The target is a DMP19 family protein from Methylomicrobium lacus.

Target sequence: MADLIDTTVDKLIRRGFDPMRSPFAHKVAVMLVTAQGIIDNGGFEYLFGNPFHQETRLEDFIAVYEAVGAAKSAEAFQVALTRWREGLSDFESLDAVLWANSEANYKKLDEYIVNHESEYV

Starting binder sequence: MSVSREEFRRELDPLFDELEAAGASAEELFDAGMELVDRHFPDDGESISRFRYVVIRFLMLRLFRRA

Backbone model:
Amino acid sequence: MADLIDTTVDKLIRRGFDPMRSPFAHKVAVMLVTAQGIIDNGGFEYLFGNPFHQETRLEDFIAVYEAVGAAKSAEAFQVALTRWREGLSDFESLDAVLWANSEANYKKLDEYIVNHESEYV
Amino acid sequence: MSVSREEFRRELDPLFDELEAAGASAEELFDAGMELVDRHFPDDGESISRFRYVVIRFLMLRLFRRA
Repeated sequence: MADLIDTTVDKLIRRGFDPMRSPFAHKVAVMLVTAQGIIDNGGFEYLFGNPFHQETRLEDFIAVYEAVGAAKSAEAFQVALTRWREGLSDFESLDAVLWANSEANYKKLDEYIVNHESEYV
Repeated sequence: MSVSREEFRRELDPLFDELEAAGASAEELFDAGMELVDRHFPDDGESISRFRYVVIRFLMLRLFRRA
């Protein structure tokens, strides 16, 4: 399970993953792993506290969680993004959703990769 | 022997800064980061896997802020 995600993300990065231009299936694997890892280590505050290029589509983070079927995590992410854009920084209840679902989200990503194998050849 | 995530990050960031200034690609940054992981954790597959995600995280944060 973890080996498939590791292998897939390694391959995509070595092929020149670009968060602005890469195919959506590649974004699902790389961006979900990145966002979940950041949130697991410091919550949405850590994620939004990093500078992003103005053209970075933060909505893509929500879309990748939706794509793997992580609906609760995608909903929490949307609320967090809205709060952050309004200048608010109270993320505790939203962090809890992502933390509680972290293992399940990685499992859903693994299933997504298996079901979309041709996108990762 | 064992490096903490925080100590590893403090080694990784200057390495990435130097390589980016030299024009390194994302692949070259990732290769260098994984070489650093391998130096700290020879033959320790569990630590290698764990610190791969640290390398990925810091690499992606750099890609997200590029103009």

All structures and effects on binding described here were computed, not measured in an experiment.

## Variant 1

Two mutations were made in the binder's third helix: S to R at position 49 and R to Q at position 57. S49 had hydrogen-bonded to target D6, and R57 had rested against target I38.

In this form, the binder was predicted to bind more tightly, and it became the working design. R49 formed a salt bridge with target D6, Q57 lay against target G37 and I38, and binder R5 reached target N41 and Y46. The new charge pair may have helped, although neither mutation was tested alone.

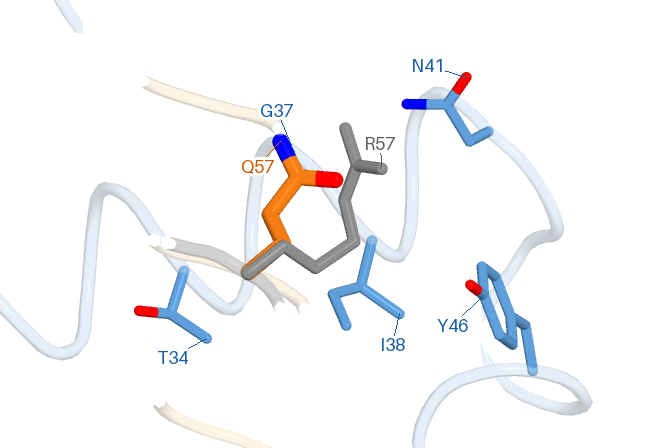
R to Q at position 57 near target T34, G37, I38, N41 and Y46, with the old side chain gray, the new one orange and target residues blue. The close-ups each come from a single predicted structure, whose polar contacts are dashed; the text counts only contacts that most of the models share.

## Variant 2

The third helix received F to G at position 58 and R to Q at position 65. F58 had grazed target Y46, while R65 had touched target P51 and hydrogen-bonded to N50.

The predicted outlook for binding was negative. G58 made no steady contact, Q65 kept only P51, and binder R5 lost its hydrogen bond to Y46. Glycine may also have destabilized the helix.

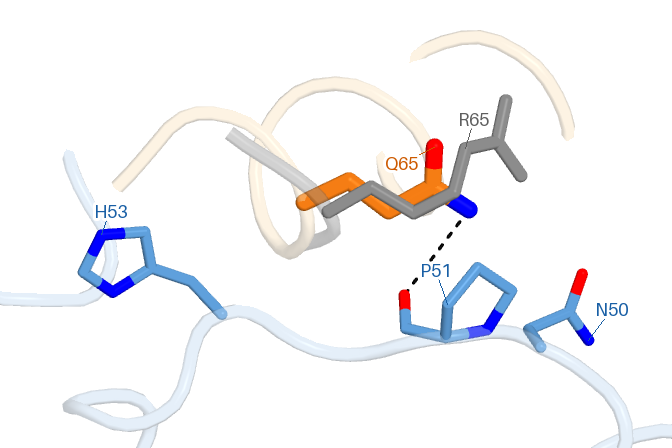
R to Q at position 65, with target N50, P51 and H53.

## Variant 3

The same helix received L to A at position 61 and L to F at position 63. L61 had packed against target I38 and N50, and L63 against target P19.

With these mutations, the modelled binder gripped the target less well. Its pose changed, leaving A61 without steady contact and F63 just brushing target N41. One or both leucines probably helped seat the helix.

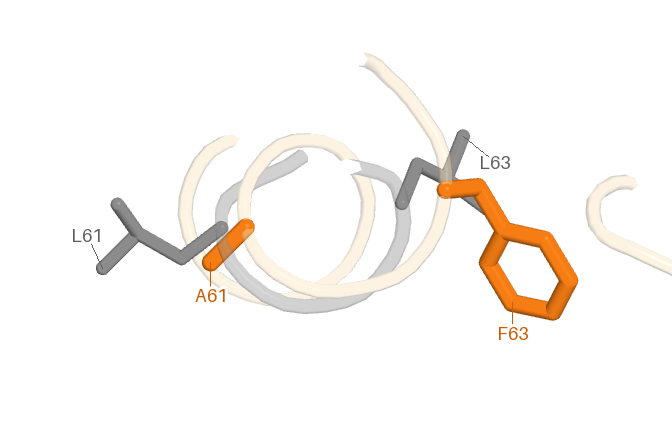
L to A at position 61 and L to F at position 63, with the old binder laid onto the new pose.

## Variant 4

The first helix received R to K at position 5. R5 had touched target N41 and hydrogen-bonded to Y46.

The binder was predicted to become neither tighter nor weaker, and R5 was retained. K5 only skimmed N41, but binder Q57 gained a hydrogen bond there and binder L61 reached Y46, perhaps compensating.

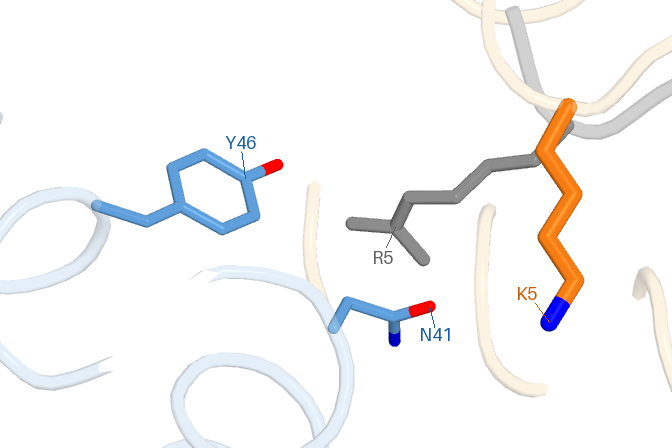
R to K at position 5, with target N41 and Y46.

## Variant 5

The binder's tail received R to Q at position 66 and A to M at position 67. R66 had grazed target H53, and A67 had packed against it.

Predicted affinity fell. Q66 still grazed H53, while M67 touched target M20 and made a backbone hydrogen bond to H53. Binder L63 lost target P19, so the bulkier terminus may have disturbed nearby packing.

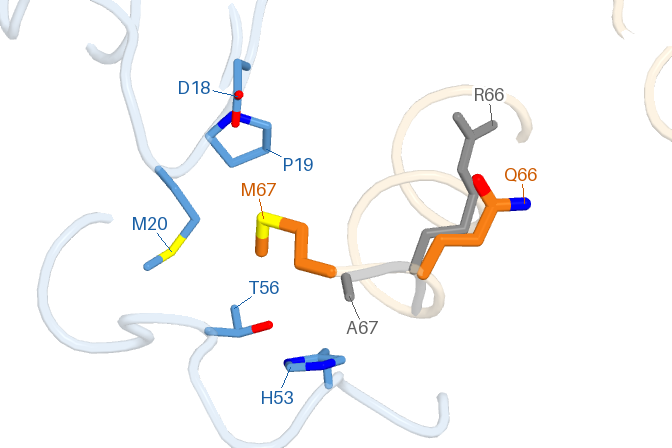
R to Q at position 66 and A to M at position 67, with target D18, P19, M20, H53 and T56.

## Variant 6

This variant combined Y to K at position 53 with L to R at position 61. Y53 had packed on target D6 and V33 and hydrogen-bonded to D6; L61 had touched target I38 and N50.

The binder was expected to bind far more loosely, and no reliable pose emerged. Charged side chains probably suited the nonpolar surface around V33 and I38 poorly.

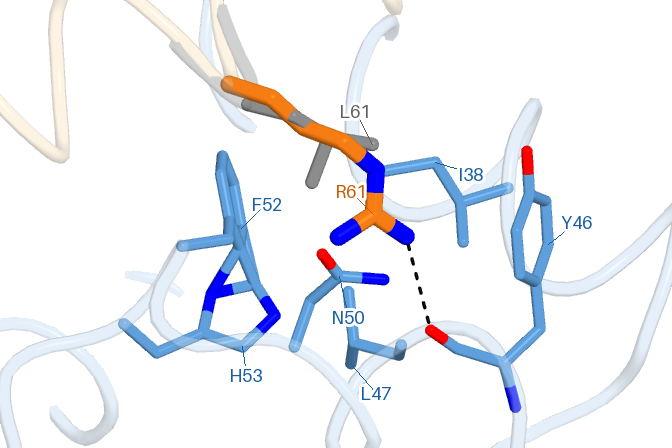
L to R at position 61, with target I38, Y46, L47, N50, F52 and H53.

## Variant 7

The second helix received E to A at position 27. E27 had lain against target R14 without forming a salt bridge.

The computed binding outlook was positive, and this became the working design. A27 still touched R14, so the contacts did not explain the gain. Alanine's preference for helices may have contributed.

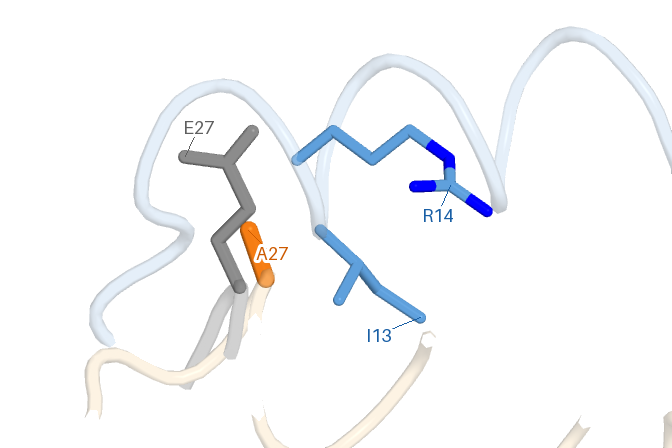
E to A at position 27, with target I13 and R14.

## Variant 8

The mutations were D to E at position 31 and F to M at position 64. D31 had formed a salt bridge with target R14. F64, late in the third helix, had nestled among target P19, M31, F52, T56 and F61, with backbone hydrogen bonds to H53 and T56.

With this pair, the binder was predicted to grip better, and both mutations entered the working design. The new residues preserved all those contacts, and binder L61 gained target F52. Flexible methionine may have fitted the pocket better, or glutamate may have reached R14 more comfortably.

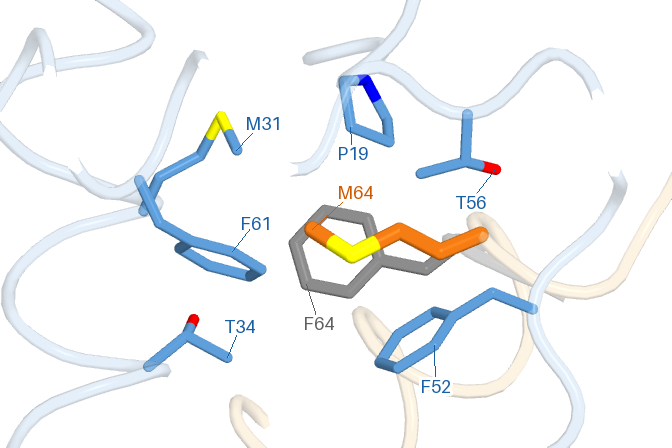
F to M at position 64, with target P19, M31, T34, F52, T56 and F61.

## Variant 9

This variant paired F to Y at position 30 with M to K at position 64. F30, in the second helix, had packed against target D10, I13 and R14, while M64 had filled the pocket beside target F52.

The binder became far weaker in the prediction and lacked a dependable pose. Burying lysine in a largely hydrophobic pocket was a plausible cause, though tyrosine's added hydroxyl could also have interfered.

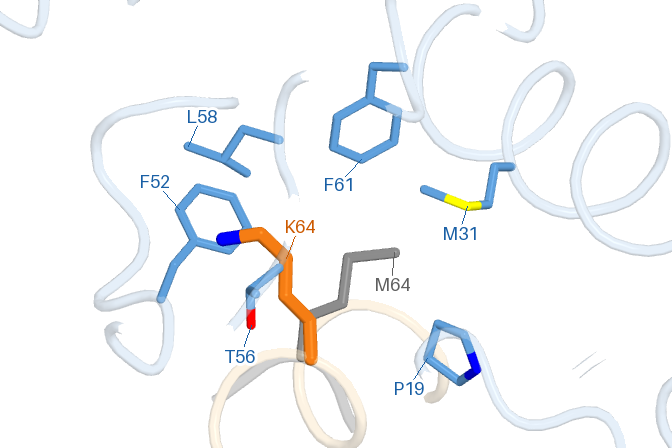
M to K at position 64, laid onto the earlier pose, with target P19, M31, F52, T56, L58 and F61.

## Variant 10

The mutations were M to A at position 64 and A to G at position 67. M64 had occupied its pocket, and A67 had touched target H53.

Predicted affinity fell steeply, and no pose could be assigned with confidence. Alanine probably left the pocket underfilled, while glycine may have loosened the tail.

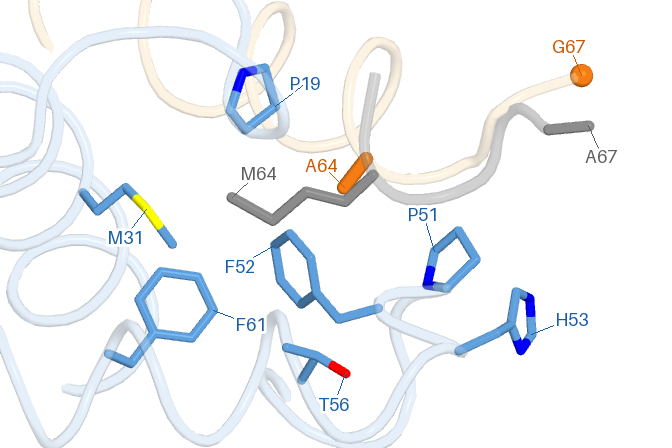
M to A at position 64 and A to G at position 67, with target P19, M31, P51, F52, H53, T56 and F61.

## Variant 11

The third helix received Y to I at position 53 and I to T at position 56. Y53 had engaged target D6 and V33, and I56 had packed on target I13.

This variant was modelled as binding much more loosely. I53 hardly reached D6 or V33 and lacked the hydrogen bond, while T56 still touched I13. Shorter reach at 53 and added polarity at 56 may both have been costly.

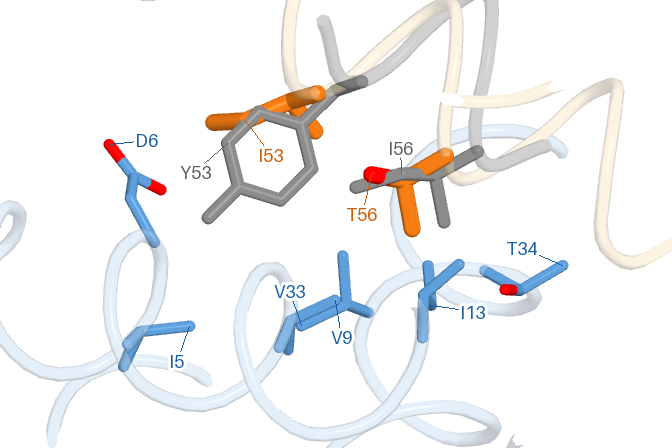
Y to I at position 53 and I to T at position 56, with target I5, D6, V9, I13, V33 and T34.

## Variant 12

The first helix received A to R at position 21, which had no steady target contact.

The predicted outlook was neutral, and A21 was kept. R21 likewise stayed clear of the target, which probably explained the tolerance, although binder E31 lost its salt bridge to target R14.

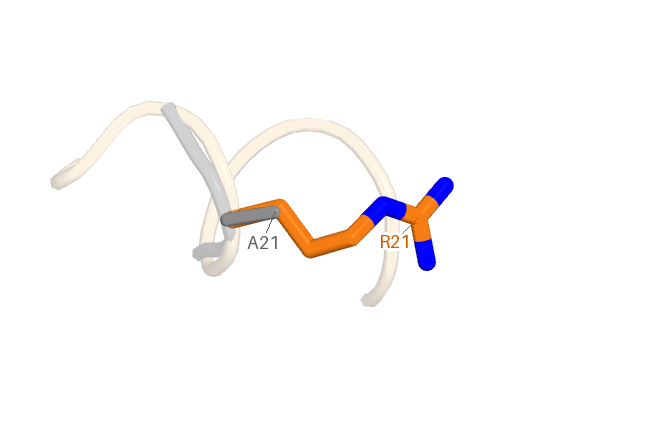
A to R at position 21, with no target residue close enough to draw.

## Variant 13

This variant combined F to W at position 30 with M to P at position 64. F30 had covered target D10, I13 and R14, and M64 had sat in the pocket by target F52.

The binder's computed grip was far worse, with no trustworthy pose. Proline could have distorted the helix and its backbone hydrogen bonds, and tryptophan may have been too bulky.

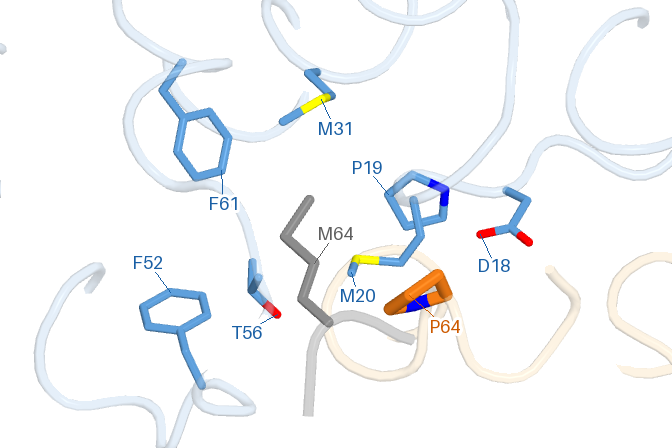
M to P at position 64, laid onto the earlier pose, with target D18, P19, M20, M31, F52, T56 and F61.

## Variant 14

The second helix received D to R at position 38, which had made no lasting contact with the target.

The binder was predicted to become weaker. R38 made no steady contact either, but binder R5 lost target Y46. Since variant 4 had tolerated that loss, the contacts gave no clear explanation; the charge reversal may have acted within the binder.

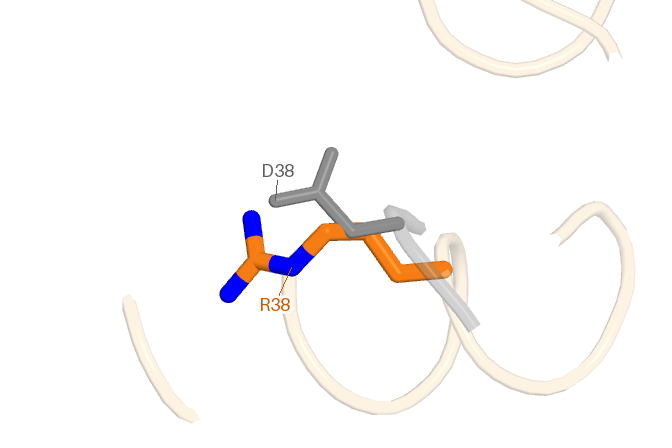
D to R at position 38, with no target residue close enough to draw.

## Variant 15

The only mutation was F to Q at position 30, whose ring had lain across target D10, I13 and R14.

Predicted affinity dropped sharply, and no reliable pose remained. This isolated position 30 as important. Polar glutamine probably could not replace the ring's packing against I13 and the aliphatic part of R14.

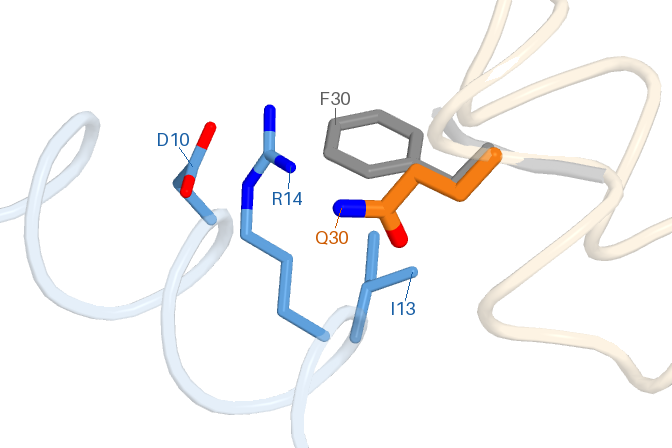
F to Q at position 30, laid onto the earlier pose, with target D10, I13 and R14.

## Variant 16

The mutations were R to Y at position 5 and R to I at position 65. R5 had engaged target N41 and Y46, and R65 had touched target P51.

The resulting binder was expected to bind more loosely. Y5 had no steady contact, I65 packed on target N50 and P51, and binder M64 lost target M31. Poorer seating in the pocket may have mattered.

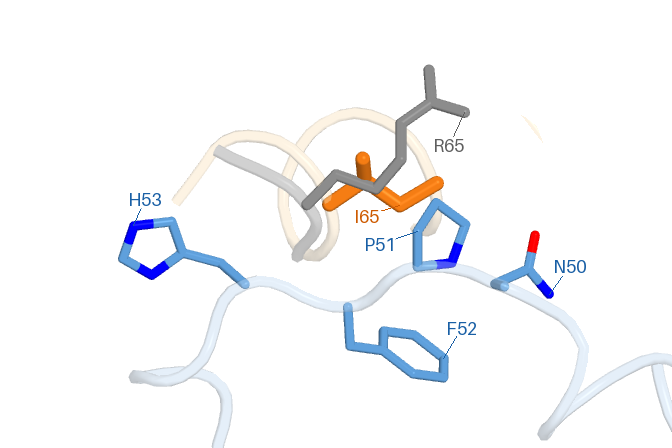
R to I at position 65, with target N50, P51, F52 and H53.

## Variant 17

The third helix received I to A at position 56 and Q to A at position 57. I56 had packed on target I13, and Q57 on target T34, G37 and I38.

The modelled outlook was strongly negative. A57 kept those partners, but A56 only brushed target V9, I13, V33 and T34. Binder F30 also lost target R14, and binder R5 lost Y46. A cavity at 56 was a plausible, though unisolated, cause.

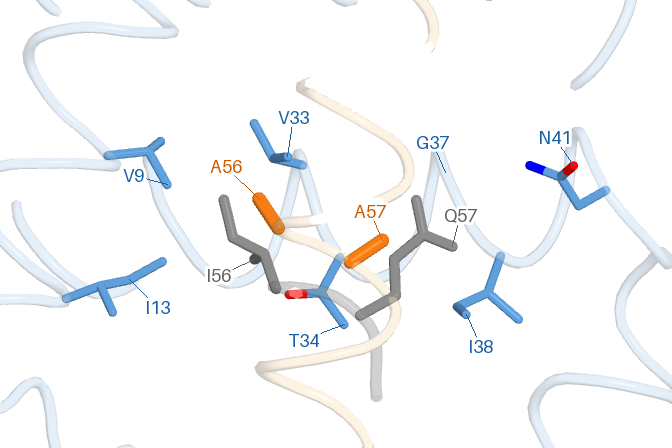
I to A at position 56 and Q to A at position 57, with target V9, I13, V33, T34, G37, I38 and N41.

## What the predictions favor

The best design was variant 8, predicted to bind far better than the start. It carried A27, E31, R49, Q57 and M64.

Final binder sequence: MSVSREEFRRELDPLFDELEAAGASAAELFEAGMELVDRHFPDDGESIRRFRYVVIQFLMLRLMRRA

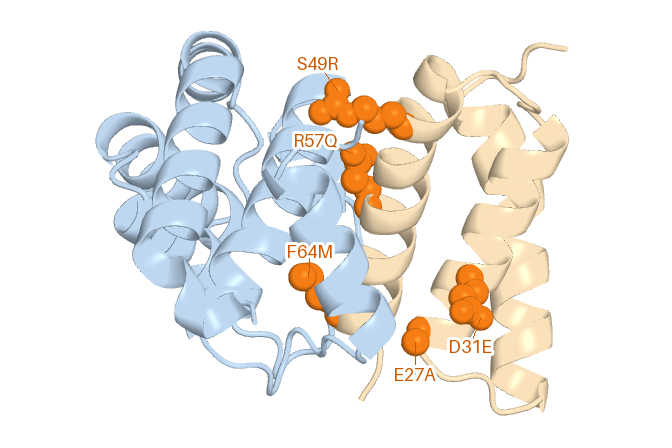
The final complex, with the target pale blue, the binder pale orange and side chains that differ from the start as orange spheres.

The predictions favored a hydrophobic core: binder F30 and I56 against target I13, L61 against target I38, and methionine or phenylalanine at 64 in the pocket lined by target P19, M31, F52 and F61. Binder M60, never varied, covered target I13, F17, V30 and T34.

Around this core, the favored design placed Y53 and R49 against target D6, A27 and E31 beside target R14, and Q57 over target G37 and I38. Position 5 accepted arginine or lysine.

The results argued against shrinking the core residues, making them polar or charged, putting glycine or proline in the third helix, and placing arginine at binder position 38. Except at positions 30 and 38, these warnings rested on paired mutations, so individual contributions remained uncertain.